Client: The target is an XRE family transcriptional regulator from the Terrabacteria group. Where does my 91-residue minibinder sit on it?

Target: MVGDVEVDGERLRRLRRERALSQQGLKRIAGVAQSTISELESGKRSAKLRTVRILAEALGVEPKELMKQTRARSSQASRRGTAAEG

Starting binder: SEEERLLRALKRIARRLRALIRALRRANSEESRERIRRVFRRYINRFARLAERYNEVPEDSPLYERIRRYRRRVIRYIIEFMELFAELENQ

The predicted pose of the binder on its target:
């Protein structure tokens, strides 16, 4: 309950596979048990925030990319589009 | 301290992984690439033990951020090696 985060298991699997990592490969990099990774990918459990950060850093992404989305976020993308100065 | 030893070990692994990436780029045979991958797996196993020790470092430790930074560097090299190896196998 305290510190628990709902993980987007499909995105976790996709990001892992994009880096050519097996679940065992991700375990070796992150130090997180392979069973935990499997359960997170299949949606069977939540994770502590520190665990999500550990996995996100092992995958080179921000922790929020591993979290389930509750709302669409299109306004941030339009603000980013005005930053280019050439 | 144990945290200082962890930091030194991460720095050493980073140097070794960088060297393995260079060796993989120069390899010109399947046998040589497999030998390099076998050495890489040994460093992955060593890193895996350090990764578990990292998970035990308190976030308020004076060395936490330095250890975290070197862990991320090692991870970047690991990913680079695996992407390069996969690329070479697709040729």
């Amino acid at each position: 309950m305290v510190g628990d985060v709902e993980v987007d298991g499909e995105r976790l699997r996709r990001l892992r596979r994009e880096r050519a990592l097996s679940q065992q490969g991700l375990k070796r990099i992150a130090g997180v048990a392979q069973s935990t990774i499997s359960e997170l990918e299949s949606g069977k459990r939540s994770a502590k925030l520190r665990t999500v950060r550990i996995l996100a850093e092992a995958l080179g992404v921000e922790p929020k990319e591993l979290m389930k989305q509750t709302r669409a976020r299109s306004s941030q993308a339009s603000r980013r589009g005005t930053a280019a100065e050439g | 301290s144990e945290e200082e030893r962890l930091l030194r070990a991460l720095k050493r692994i980073a140097r070794r992984l960088r060297a393995l990436i260079r060796a993989l780029r120069r390899a010109n045979s399947e046998e040589s690439r497999e030998r390099i991958r076998r050495v890489f797996r040994r460093y992955i196993n060593r890193f895996a033990r350090l990764a578990e020790r990292y998970n035990e470092v308190p976030e308020d430790s004076p060395l936490y951020e330095r250890i975290r930074r070197y862990r991320r560097r090692v991870i970047r090299y690991i990913i680079e090696f695996m992407e390069l190896f996969a690329e070479l196998e697709n040729q």

Consultant: Its second and third helices, and the loop between them, lie mainly against two largely helical stretches of the target, Arg28 to Gly31 and Arg50 to Ala58. All structures and binding outcomes here are computed predictions, not measurements.

Client: The first trial changes binder Ile21 to Val and Asn45 to Glu. What happens?

Consultant: Ile21, in the first helix, has no stable target contact, and Asn45, in the second, grazes target Arg28. Predicted affinity increases. Contacts stay much the same; Glu45 may complement the arginine's charge, but neither edit is isolated. Both enter the parent sequence, the best design so far, against which each new trial is judged.

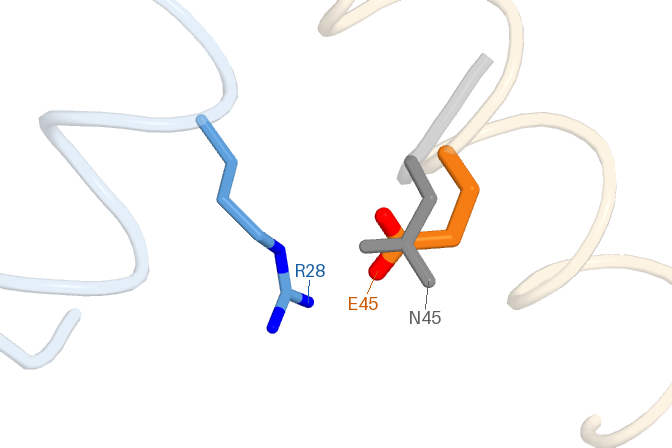
Asn45 to Glu near target Arg28, with the old side chain gray, the new one orange and the target blue. These views use one predicted model apiece and draw its polar contacts as dashes; the discussion ignores those that don't recur across predictions.

Client: What about Glu59 to Trp, in the binder's loop?

Consultant: Glu59 rests against target Arg50 and forms a salt bridge with Arg53. Computed binding goes down sharply. Tryptophan only brushes Arg50, and binder Tyr54 loses its backbone hydrogen bond to that residue. Removing an acid beside two arginines is the likely cost.

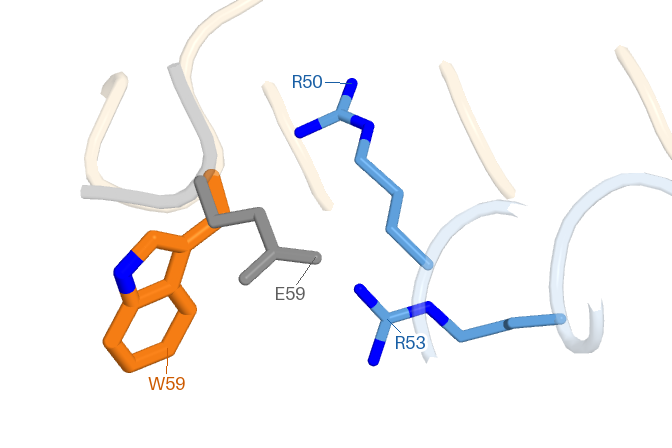
Glu59 to Trp beside target Arg50 and Arg53.

Client: And Glu59 to Arg?

Consultant: This reverses the charge facing those same arginines. It is predicted to be very harmful. No reliable binding arrangement emerges, plausibly because the positive charges repel.

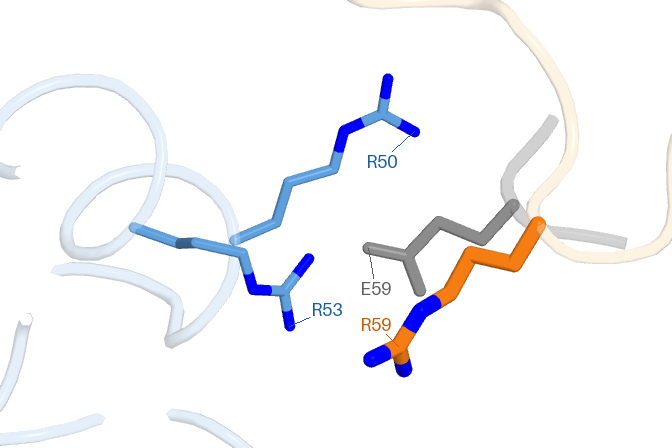
Glu59 to Arg, overlaid on the parent pose, with target Arg50 and Arg53.

Client: What does Arg71 to Gln do in the third helix?

Consultant: Arg71 forms a salt bridge with target Glu57 and a hydrogen bond to the backbone of Ile54. The predicted effect is strongly negative, and the binder's placement becomes uncertain. Shorter, neutral glutamine probably cannot serve both partners.

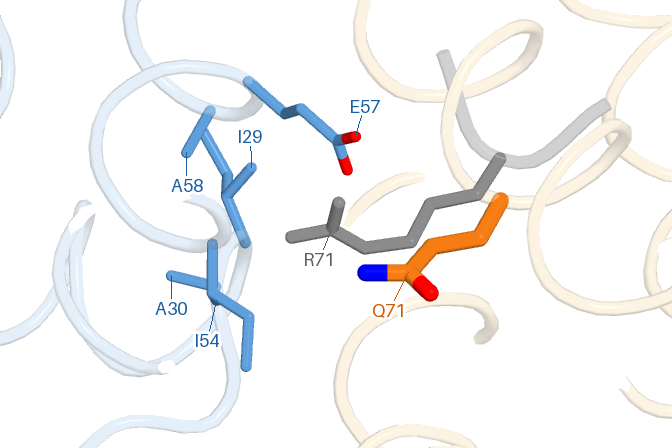
Arg71 to Gln near target Ile54 and Glu57.

Client: How does Ala51 to Leu fare?

Consultant: Ala51, in the second helix, lightly touches the target from Arg28 to Gly31. Predicted affinity decreases greatly. Leucine presses against target Ile29, Ala30 and Gly31, but binder Asn55 loses its packing with Ile54, and binder Ile75 with Ile29. The added bulk seems to wedge the surfaces apart.

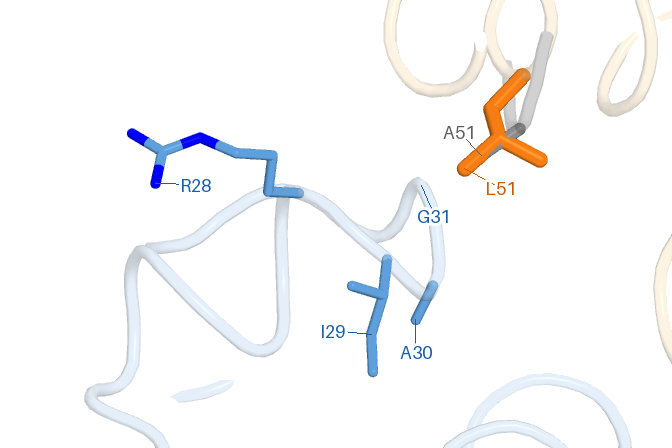
Ala51 to Leu against target Arg28 through Gly31.

Client: Suppose Asn55 to Glu comes with Arg71 to Phe?

Consultant: Asn55, in the second helix, hydrogen-bonds to the backbone of target Ala30 and Gly31 and also contacts Arg50 and Ile54. Arg71 holds target Ile54 and Glu57. The pair is predicted to be severely damaging, leaving no dependable pose. Neither new side chain normally donates hydrogen bonds, which may matter, though their effects cannot be separated.

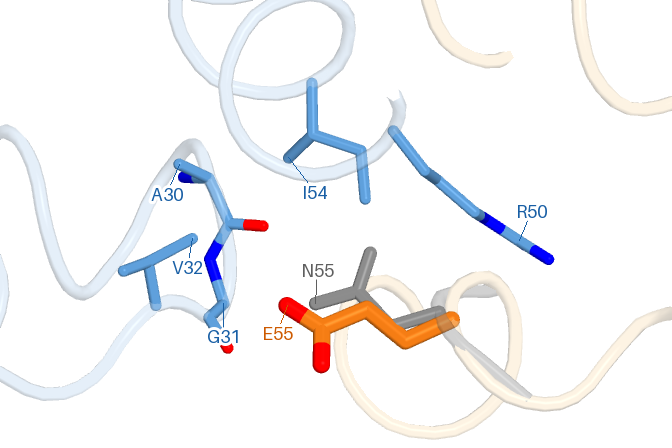
Asn55 to Glu, overlaid on the parent pose, near target Ala30, Gly31, Arg50 and Ile54.

Client: What about Ile75 to Val?

Consultant: Ile75, in the third helix, nestles against target Ile29 and Ala58. Computed binding goes down steeply. Valine keeps only Ala58, and hydrogen bonds vanish from binder Tyr54 and Val57 to target Arg50, and from binder Asn55 to Gly31. One carbon's extra reach may help seat the whole binder.

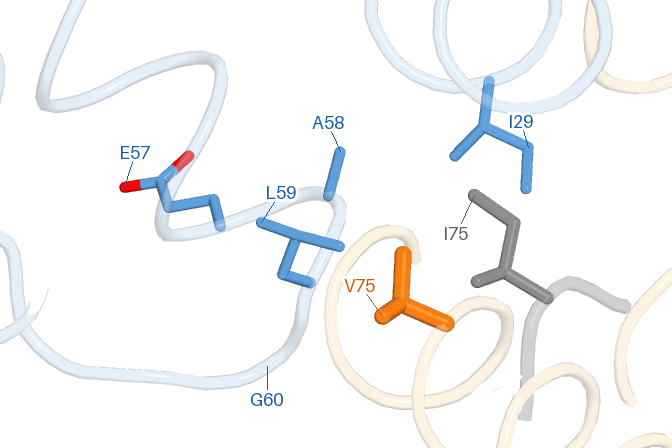
Ile75 to Val near target Ile29 and Ala58.

Client: And Arg68 to Ser with Ile75 to Tyr?

Consultant: Arg68, also in the third helix, forms a salt bridge with target Glu57, while Ile75 supplies that nonpolar packing. The predicted effect is heavily negative, with no trustworthy placement. Lost charge pairing, an oversized ring or both could be responsible.

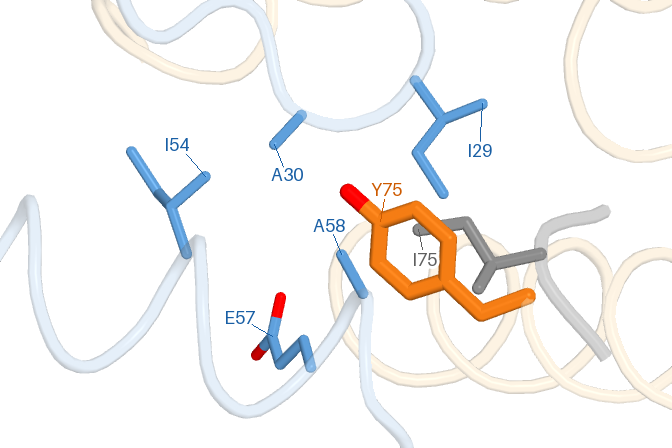
Ile75 to Tyr near target Ile29, Glu57 and Ala58.

Client: What happens with Glu59 to Met?

Consultant: This replaces the acid facing target Arg50 and Arg53. Predicted affinity decreases markedly. Methionine merely skims both. With aromatic, basic and now flexible nonpolar replacements all faring poorly, the negative charge appears to be what counts.

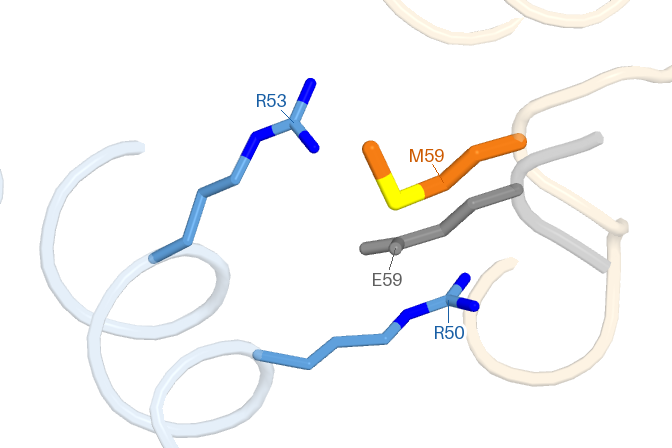
Glu59 to Met beside target Arg50 and Arg53.

Client: How about Arg71 to Glu plus Ile75 to Asp?

Consultant: Arg71 engages target Ile54 and Glu57, and Ile75 covers Ile29 and Ala58. The combination is predicted to be highly harmful. The pose is unresolved, but Glu71 might repel Glu57, and Asp75 would bring charge to a nonpolar patch.

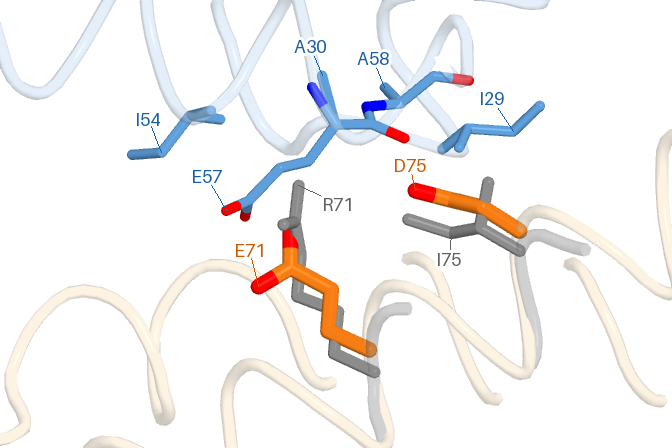
Arg71 to Glu and Ile75 to Asp, overlaid on the parent pose, near target Ile29, Ile54, Glu57 and Ala58.

Client: What does Tyr54 to Asn do?

Consultant: Tyr54, in the second helix, makes a backbone hydrogen bond to target Arg50. Computed binding goes down a long way. Asparagine keeps no stable contact. It offers the same backbone atoms, so the ring may serve to hold them in position.

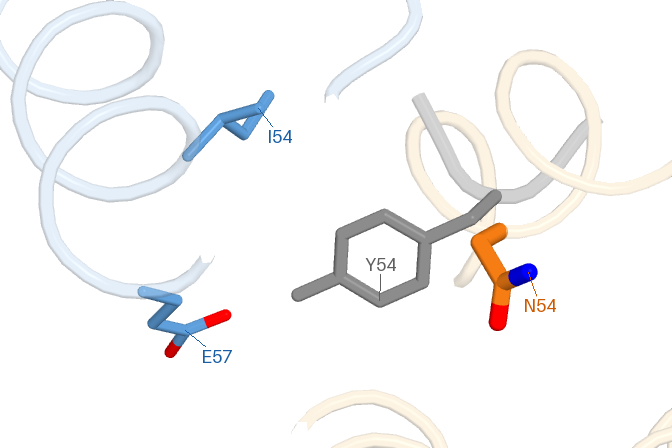
Tyr54 to Asn near target Ile54 and Glu57.

Client: And Arg69 to Ala?

Consultant: Arg69 sits in the third helix without a lasting target contact. The edit is predicted to be helpful and joins the parent sequence. Alanine has no such contact either, so the contacts do not explain the gain. It might steady an arginine-rich helix.

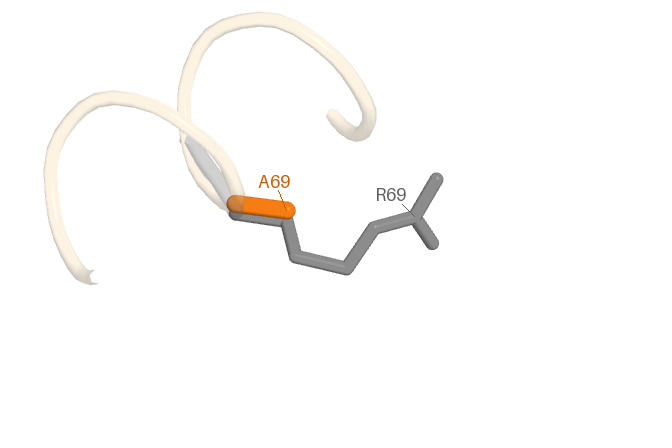
Arg69 to Ala, with no target residue close enough to draw.

Client: What about Arg68 to Leu together with Arg71 to Phe?

Consultant: Both arginines pair with target Glu57, although Arg68 also lies near the like-charged target Arg53. This trial is predicted to be very damaging, and no convincing complex results. Losing both salt bridges probably outweighs any relief from repulsion.

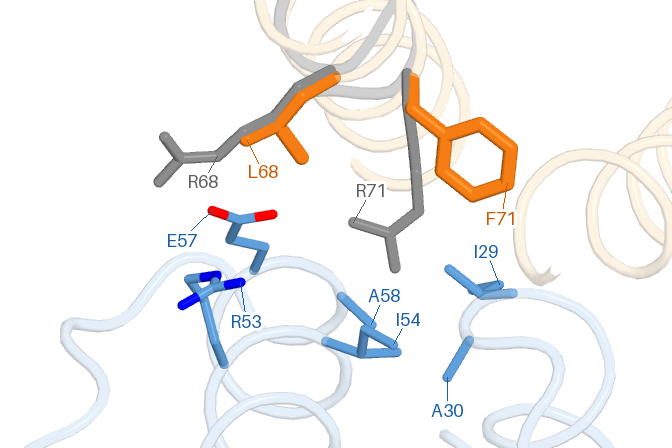
Arg68 to Leu and Arg71 to Phe, overlaid on the parent pose, near target Arg53, Ile54 and Glu57.

Client: How does Ile79 to Val fare?

Consultant: Ile79, further along the third helix, just reaches target Ala58. Predicted affinity decreases. Valine makes no persistent contact, presumably because it is too short.

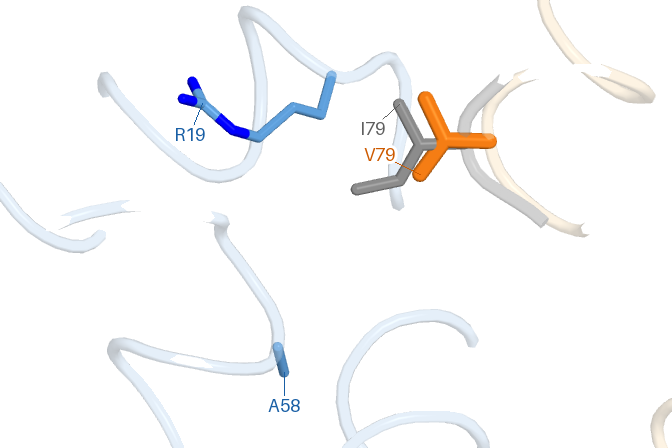
Ile79 to Val near target Arg19 and Ala58.

Client: And Glu52 to Asn?

Consultant: Glu52, in the second helix, brushes target Lys27 and Gly31. The predicted effect is strongly negative. Asparagine retains only the light touch on Gly31, while binder Tyr64 gains a hydrogen bond to target Arg53. That apparently cannot replace the attraction to Lys27.

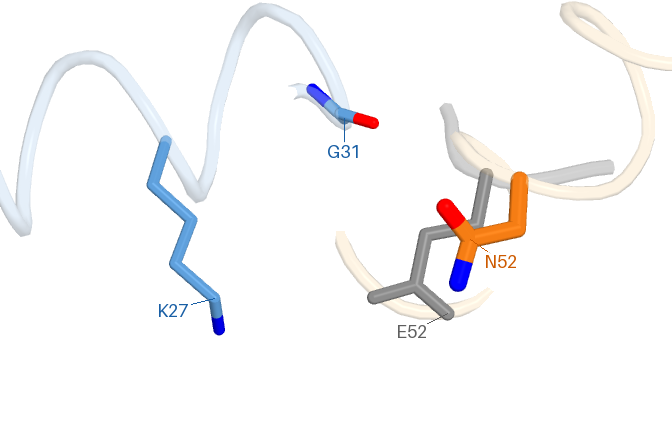
Glu52 to Asn beside target Lys27 and Gly31.

Client: What happens with Phe47 to Lys?

Consultant: Phe47, in the second helix, lies against target Ile29. Computed binding goes down sharply. Lysine still leans on Ile29 and adds a hydrogen bond to its backbone, but that probably does not repay losing the ring and partly burying a charge.

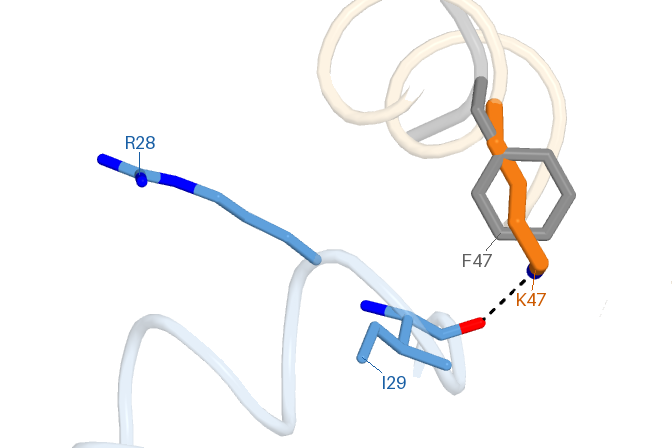
Phe47 to Lys beside target Arg28 and Ile29.

Client: Suppose Glu52 to Trp comes with Glu59 to Lys?

Consultant: Glu52 sits by target Lys27, and Glu59 by Arg50 and Arg53. The pair is predicted to be severely harmful, with no credible pose. Removing two acids from a basic surface is the likely cause, consistent with the single edits at both positions.

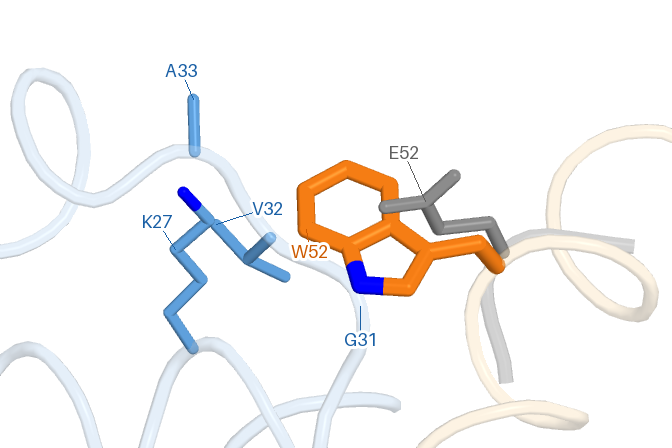
Glu52 to Trp near target Lys27 and Gly31.

Client: What about Ile79 to His?

Consultant: The isoleucine has only its faint contact with target Ala58. The edit is predicted to be advantageous and is carried forward. Histidine rests against target Arg19 and hydrogen-bonds to the backbone of Ala58. Its polar ring seems to supply reach and a hydrogen bond donor that isoleucine and valine lack.

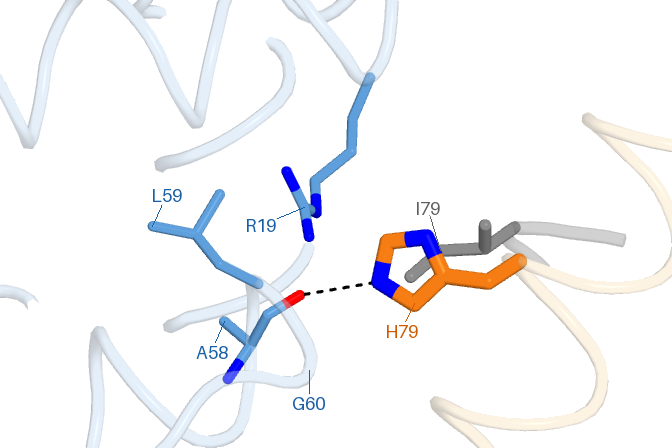
Ile79 to His near target Arg19 and Ala58.

Client: Which design is best overall?

Consultant: The one combining Ile21 to Val, Asn45 to Glu, Arg69 to Ala and Ile79 to His. Its predicted binding is far better than the starting binder's, and its interface is modelled with confidence.

Final binder: SEEERLLRALKRIARRLRALVRALRRANSEESRERIRRVFRRYIERFARLAERYNEVPEDSPLYERIRAYRRRVIRYIHEFMELFAELENQ

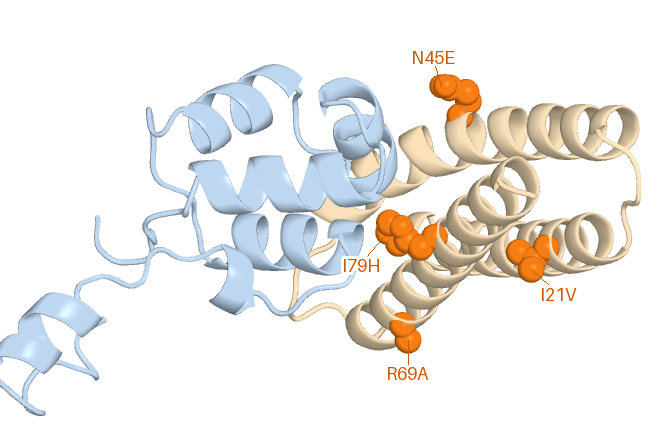
The final complex, with the target pale blue, the binder pale orange and side chains that differ from the start as orange spheres.

Client: What does this target want from a binder?

Consultant: The predictions favor charges matched to their local partners. In the final model, binder Glu45 pairs with target Arg28, Glu52 with Lys27, and Glu59 with Arg50 and Arg53. Binder Arg68 and Arg71 share target Glu57, though of those two only Arg71 is edited alone.

They also favor nonpolar Phe47 and Ile75 against target Ile29, a small Ala51, and Tyr54 with its backbone bond to target Arg50. Binder Asn55 and His79 supply hydrogen bonds to the target's backbone. The predictions argue against neutralizing or reversing the paired charges, adding bulk at binder position 51, shortening 54, 75 or 79, and placing charge against target Ile29.